# Side-Chain Swaps in a Minibinder for SETD9

The target was human SET domain-containing protein 9 (SETD9).

Target sequence: MPGRLLRGLWQRWRRYKYRFVPWIALNLSHNPRTLRYVPEESKDKVISDEDVLGTLLKVFQALFLNDFNKQSEILSMLPESVKSKYQDLLAVEHQGVKLLENRHQQQSTFKPEEILYKTLGFSVAQATSSLISAGKGVFVTKGLVPKGAVVSMYPGTVYQKYEPIFFQSIGNPFIFRCLDGVLIDGNDKGISKVVYRSCNGRDRLGPLKMSDSTWLTSEIHNPLAVGQYVNNCSNDRAANVCYQEFDVPAVFPIELKQYLPNIAYSYDKQSPLRCVVLVALRDINQGEELFSNYYTIVS

Starting binder sequence: SKVRVTIEGSDPEKVREIVDRAVEIAEELGGEVVIEIRVEGDYYKVYIVVEGLSEEDAKRLAEEIRKIAEELGVKVEVKIKPEK

Backbone model:
């Protein structure tokens, strides 16, 4: 009896320890880890949250409509308030199936990067960095990025500051630390990839995905979701983008969540989903590589 | 076939090594991987499920995992079940 009581108290203390102590600090103390840490001035947002939301909705809506033939199954399982937004398009799709049987012209959908260009006036993609040892980078492939534009998103699994990020963080250069201690694991390989996919499968509602998992593949559906490959600035390469944190509002359209390149590690829905966008600090010309200002902490 | 792997240990680098290898092999074989990680104090439990493998590939995955576990001294349980 006494040993059982003491064991119960010890386990209760362990739960309190992890609840009241930042798990990342305890985890980091035993093994070398890498964090991307943004400057404190990153609190000073370049654009409003409303402008971020408006841009994401505009892009995600265009991506959704571009692939509308495949979206009708998803819509059929959603409430009428959602389906009514697409009522005319659903009617045309039914007539379009008949017309396709009789048409001589080939119809095609645009690639996601073309939709981005048509929507925002520019496109970005990952490619080999102009920095010799940096591996991949992100480039403006088409058009001109105006100052203040949302250029990219930092993909990955989102951990609240009290949630454990176990051994996923060991030797992982793609962990981004938000100003309040929220972490985003943007690694598209190994355990990080599988954790993201497992969380995506957990949250899935039949054919409806609650996040985008295609950033983990060679054929990404959200062309903004390349931000983990934006390299750090240097003396020779001044920053042309900054990071800006954004919490997804509760009113975010459910049918567009499939394009969010972030998913919460915990199923607990008490906190809004954190996203991080990259915002242009100046006009960025076609062919330029994106560079951000962040610190790397090795502990 | 479905492969269920349970990996346990207190050394996070050794547990990670087996998990990384299991994921790598499963993906090379075309399997769908689901993972759950639990921690009790300084002790890690990792549950891995791999679906969509042939019986031959499932046996290969299991053999590779057990080999690595023996080399590292990490506790592993591997079960193979038919998918039907």

Nothing was measured in a laboratory: every structure and every outcome below came from a computer prediction.

## Mutant 1: Asp20Tyr and Ile35Ser

Asp20Tyr, in the binder's first helix, and Ile35Ser, in its second strand, together came out behind the starting design in the prediction. Neither design could be placed reliably on the target, so contacts did not explain the loss. Serine is less hydrophobic than isoleucine and less suited to a strand, but either swap could have been responsible. The starting design remained the baseline.

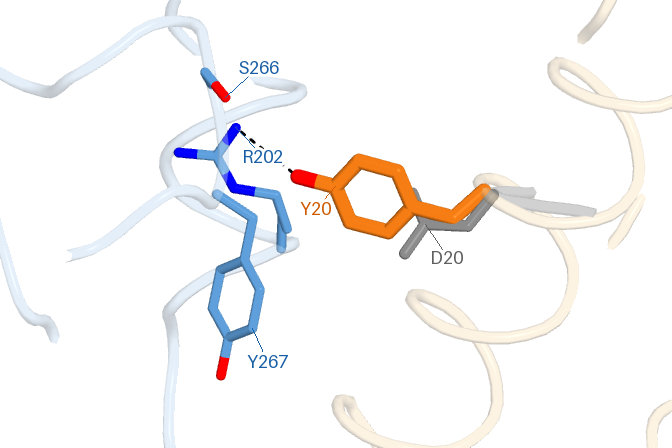
Asp20Tyr, with the old binder laid onto the new pose, showing the old side chain in gray, the new one in orange and target Arg202, Ser266 and Tyr267 in blue. Only one of the repeated predictions is pictured each time, with dashes for its possible hydrogen bonds; the description keeps to bonds found in a majority of the models.

## Mutant 2: Glu13Trp

Glu13Trp, in the first helix, left predicted binding about the same. The tryptophan lay against target Leu6, His30 and Ile170, whereas the baseline had no dependable placement. A large ring could evidently find contacts without improving the design, and the swap was dropped.

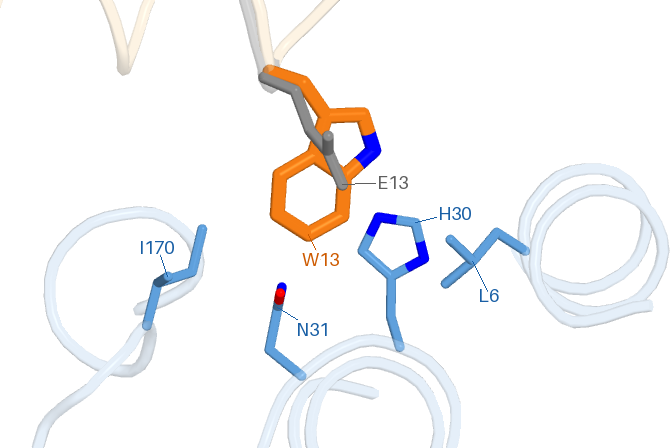
Glu13Trp near target Leu6, His30, Asn31 and Ile170, with the old binder overlaid on the new pose.

## Mutant 3: Val34Tyr and Tyr44Trp

Val34Tyr in the second strand, combined with Tyr44Trp in the third, was predicted to boost binding greatly. The previously uncertain complex now had a defined arrangement: binder Tyr34 rested on Ser198 in a target helix, and binder Trp44 met target Phe166 and Phe167.

Tryptophan's broad ring suits a pair of phenylalanines, and tyrosine reaches farther than valine. The two may have anchored the binder at separate points, although neither was tested alone. This mutant became the baseline.

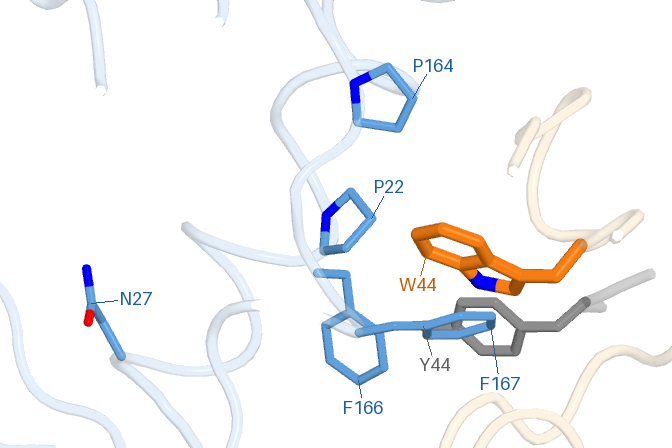
Tyr44Trp with target Pro22, Asn27, Pro164, Phe166 and Phe167.

## Mutant 4: Val19Ile

The first-helix swap Val19Ile was predicted to diminish binding. Valine had touched target Ile191, and isoleucine reached Phe167 as well. Elsewhere, binder Val23 settled against target Val194, but the backbone hydrogen bond from binder Val33 to target Arg197 disappeared. The extra carbon may have shifted the fit unfavorably in this particular baseline, despite the added hydrophobic contact. The swap was set aside.

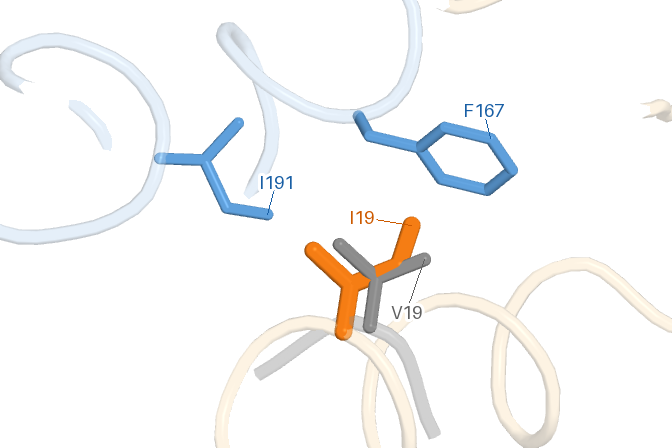
Val19Ile beside target Phe167 and Ile191.

## Mutant 5: Glu13Trp and Val39Tyr

With Glu13Trp in the first helix and Val39Tyr in the second strand, the design came out roughly level in the prediction. Glu13 had only grazed target Asn31 and Phe166, while tryptophan lay against Leu26, Phe166 and Ile170. Position 39 left target Pro164 for Arg14 and Tyr18, forming a hydrogen bond to the arginine.

Binder Pro12, Tyr34 and Ile35 also gained contacts, but Val19 lost target Ile191 and Val33 lost its hydrogen bond to target Arg197. The gains and losses may have canceled. Neither swap was kept.

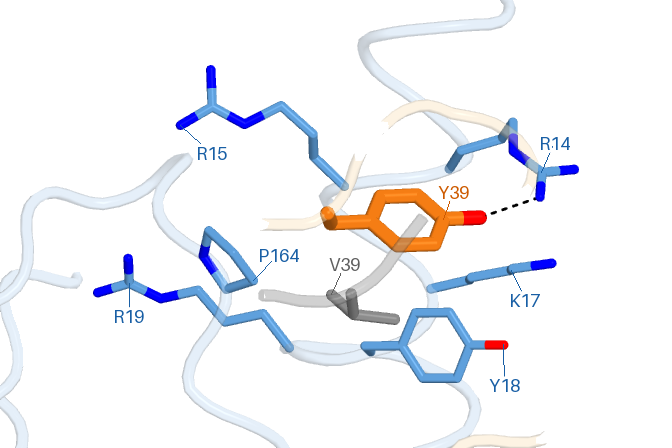
Val39Tyr with target residues including Arg14, Tyr18 and Pro164.

## Mutant 6: Val39Phe and Gly41Ile

Pairing Val39Phe in the second strand with Gly41Ile in the following loop put the design far behind in the prediction. Position 39 moved from target Pro164 to Phe166. Gly41 had brushed target Tyr18, whereas isoleucine found no lasting partner. Binder Pro12 traded target Phe166 for Leu26, binder Glu13 hydrogen-bonded to target Ser29, and the backbone bond to target Arg197 was lost.

Glycine permits turns that isoleucine resists, so loop strain was a plausible cause, but the two swaps were not separated. The baseline stood.

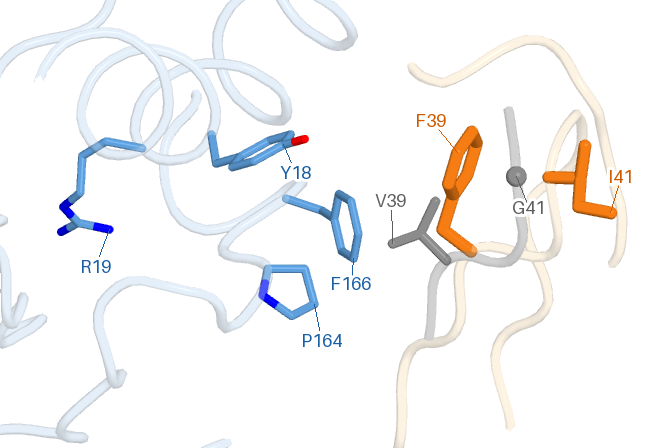
Val39Phe and Gly41Ile with target Tyr18, Arg19, Pro164 and Phe166.

## Mutant 7: Val23Ile

Val23Ile, in the first helix, came out ahead in the prediction. Valine had scarcely reached target Val194, while isoleucine fitted against both Ile191 and Val194. Binder Tyr34 also gained contact with target Arg197, and binder Ile35 with target Ile191.

Target Ile191 and Val194 lie about one helical turn apart and present a shared hydrophobic face. A slightly longer aliphatic side chain probably filled the gap to that face. The swap was carried into the new baseline.

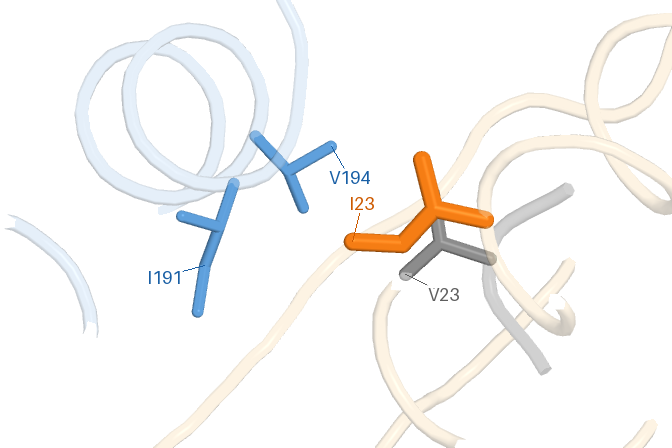
Val23Ile beside target Ile191 and Val194.

## Mutant 8: Val39Tyr and Tyr43Arg

Predicted binding hardly moved when Val39Tyr, in the second strand, accompanied Tyr43Arg, in the third. Val39 had no stable partner in this baseline, and tyrosine both touched and hydrogen-bonded to target Tyr18. Position 43 made no persistent contact with either side chain.

Binder Glu13 picked up target Asn31, while binder Arg16 and Tyr34 lost their packing against target Ile170 and Arg197, respectively. The new hydrogen bond brought no evident net benefit, and the baseline was retained.

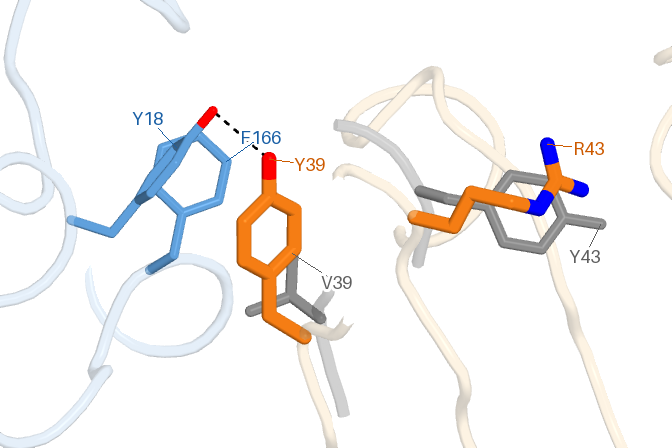
Val39Tyr and Tyr43Arg with target Tyr18 and Phe166.

## Mutant 9: Pro12Leu and Val15Ile

Two first-helix swaps, Pro12Leu and Val15Ile, finished about even with the baseline in the prediction. Both positions touched target Phe167 before and after, and Leu12 extended to target Leu26 and Phe166. Binder Glu13 gained target His30 and Asn31, hydrogen-bonding to the former, while binder Tyr34 lost target Arg197. The larger side chains may have added little around a phenylalanine that was already engaged. Neither was carried forward.

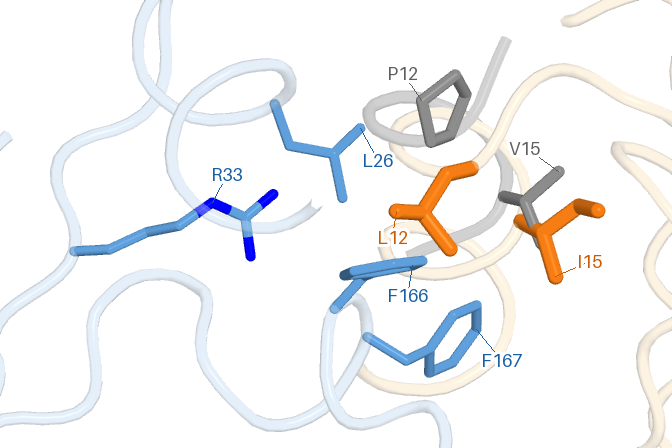
Pro12Leu and Val15Ile with target Leu26, Arg33, Phe166 and Phe167.

## Mutant 10: Ile23Arg

In the first helix, Ile23Arg was predicted to diminish binding. Arginine still touched target Ile191 and Val194 and added Gly190. However, binder Ile35 lost target Ile191 and Val195, and binder Tyr34 lost target Arg197. New contacts from binder Ser10 and Glu13 did not compensate.

A long, charged side chain probably suited this hydrophobic face poorly and disturbed the second strand's packing. Among valine, isoleucine and arginine, the predictions favored the residue that offered reach without charge. Ile23 stayed.

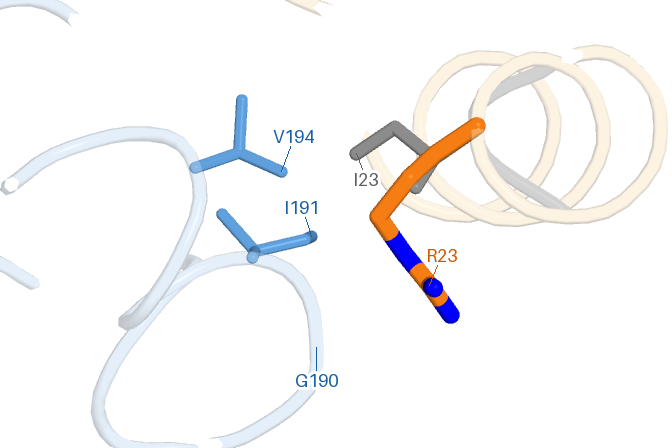
Ile23Arg near target Gly190, Ile191 and Val194, with the old binder overlaid on the new pose.

## Mutant 11: Val15Ile and Val39Tyr

Combining Val15Ile in the first helix with Val39Tyr in the second strand made no appreciable difference to predicted binding. Position 15 kept target Phe167, and position 39, previously unengaged, met target Pro164 and Phe166. Binder Pro12 gained target Tyr16, and binder Glu13 formed a salt bridge with target Arg12. The contacts did not explain why these additions brought no gain. Both swaps were dropped.

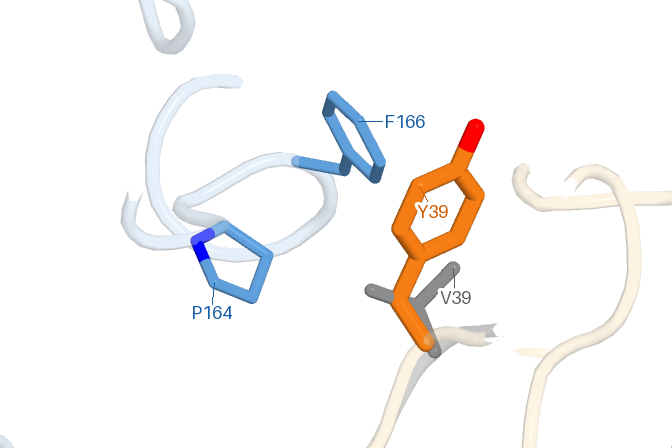
Val39Tyr near target Pro164 and Phe166, with the old binder overlaid on the new pose.

## Mutant 12: Val15Leu, Val19Ile and Glu40Ser

Val15Leu and Val19Ile in the first helix, together with Glu40Ser in the second strand, came out slightly ahead in the prediction. Leu15 maintained the contact with target Phe167. Val19 had only skimmed target Ile191, whereas Ile19 bridged Phe167 and Ile191. Position 40 had no steady partner before or after.

Val19Ile had been unfavorable alone, in a baseline that still carried Val23. Its new neighbors may have accommodated it better, or the accompanying swaps may have outweighed its cost. No single swap could be credited, and all three entered the baseline.

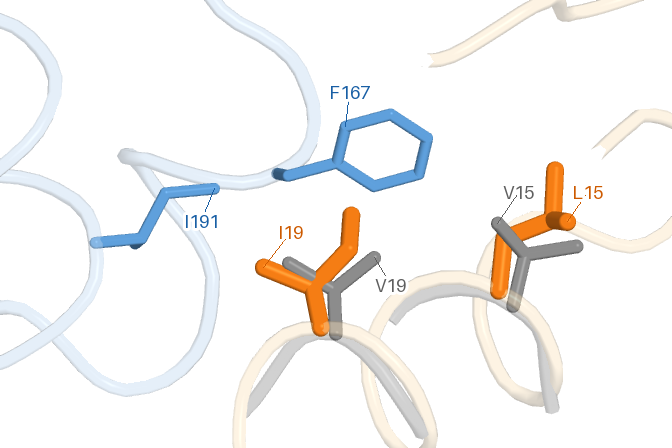
Val19Ile and Val15Leu beside target Phe167 and Ile191.

## Mutant 13: Leu15Ile, Val39Tyr and Tyr43Arg

The prediction was essentially unchanged by the helix swap Leu15Ile plus the strand swaps Val39Tyr and Tyr43Arg. Position 15 stayed on target Phe167, position 39 exchanged target Pro164 and Phe166 for Tyr18, and position 43 remained unengaged. Binder Glu13 hydrogen-bonded to target His30 and binder Arg16 reached target Ile191, but binder Tyr34 lost target Ser198. Contacts seemed to be redistributed without improving the fit, so the baseline was kept.

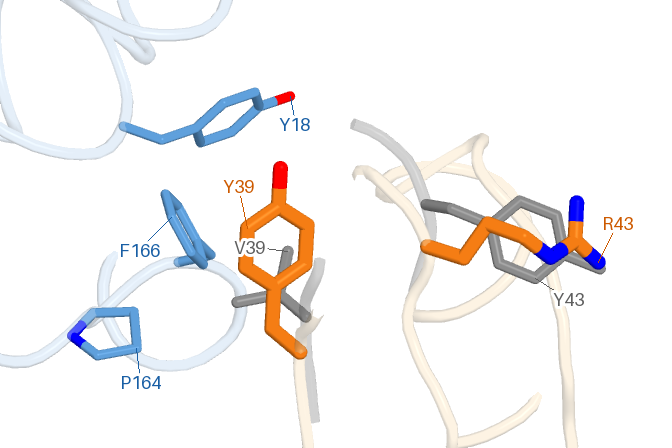
Val39Tyr and Tyr43Arg with target Tyr18, Pro164 and Phe166.

## Mutant 14: Val33Trp

Val33Trp, in the second strand, was predicted to diminish binding sharply. Valine had sat against target Val194, but with tryptophan the binder could no longer be placed reliably. The bulky ring probably did not fit where the strand approached the target helix, though it could also have disturbed the binder's own fold. The swap was rejected.

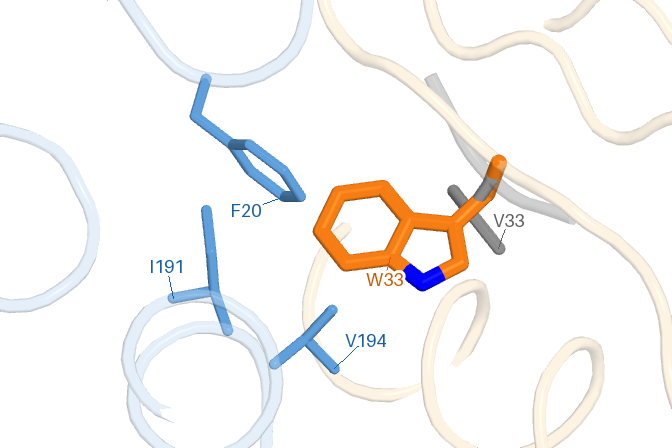
Val33Trp with target Phe20, Ile191 and Val194, the old binder overlaid on the new pose.

## The resulting design

Mutant 12 was the best overall, carrying Val15Leu, Val19Ile, Val23Ile, Val34Tyr, Glu40Ser and Tyr44Trp. It came out far ahead of the starting design in the prediction, with a confidently modelled interface.

Final binder sequence: SKVRVTIEGSDPEKLREIIDRAIEIAEELGGEVYIEIRVSGDYWKVYIVVEGLSEEDAKRLAEEIRKIAEELGVKVEVKIKPEK

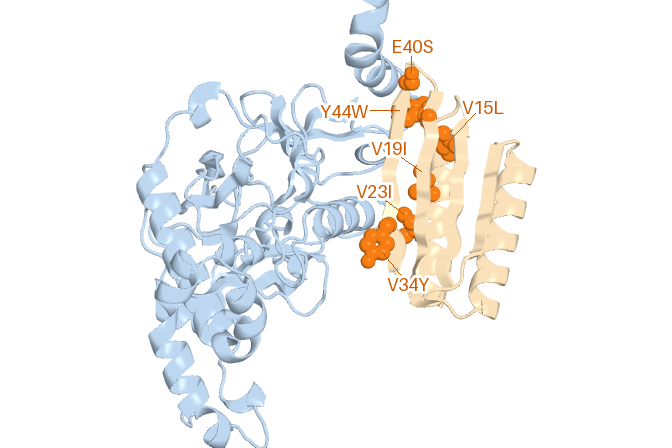
The whole final complex, with the target pale blue, the binder pale orange and the side chains that differ from the start as orange spheres.

## What the predictions favored against SETD9

The predictions favored a binder that covered two hydrophobic patches. The first centered on target Phe166 and Phe167. A large aromatic residue, binder Trp44, touched both, while nonpolar Pro12, Leu15, Ile19 and Ile37 gathered around Phe167. Binder Val39 lay against target Pro164 and Phe166. Polar contacts came from binder Arg16, hydrogen-bonded to the backbone of target Phe167 and Ile170, and binder Glu13, hydrogen-bonded to target Asn31.

The second patch was the target helix bearing Ile191, Val194 and Val195. It was met by medium, branched aliphatic side chains: isoleucine at binder positions 19, 23 and 35, and valine at 33. Nearby, target Ser198 received the ring of binder Tyr34 and a backbone hydrogen bond from Ile35. The strongest support was for Tyr34 and Trp44 as a pair, and for Ile23 individually.

The predictions disfavored charged arginine at binder position 23 and bulky tryptophan at 33, as well as the pairs Asp20Tyr with Ile35Ser and Val39Phe with Gly41Ile. Ile19 appeared in an improved design only alongside other swaps. Mutants with larger side chains at 12, 13 or 39 often added contacts but never improved predicted binding, which suggested that a close fit on the two patches mattered more than extra reach beyond them.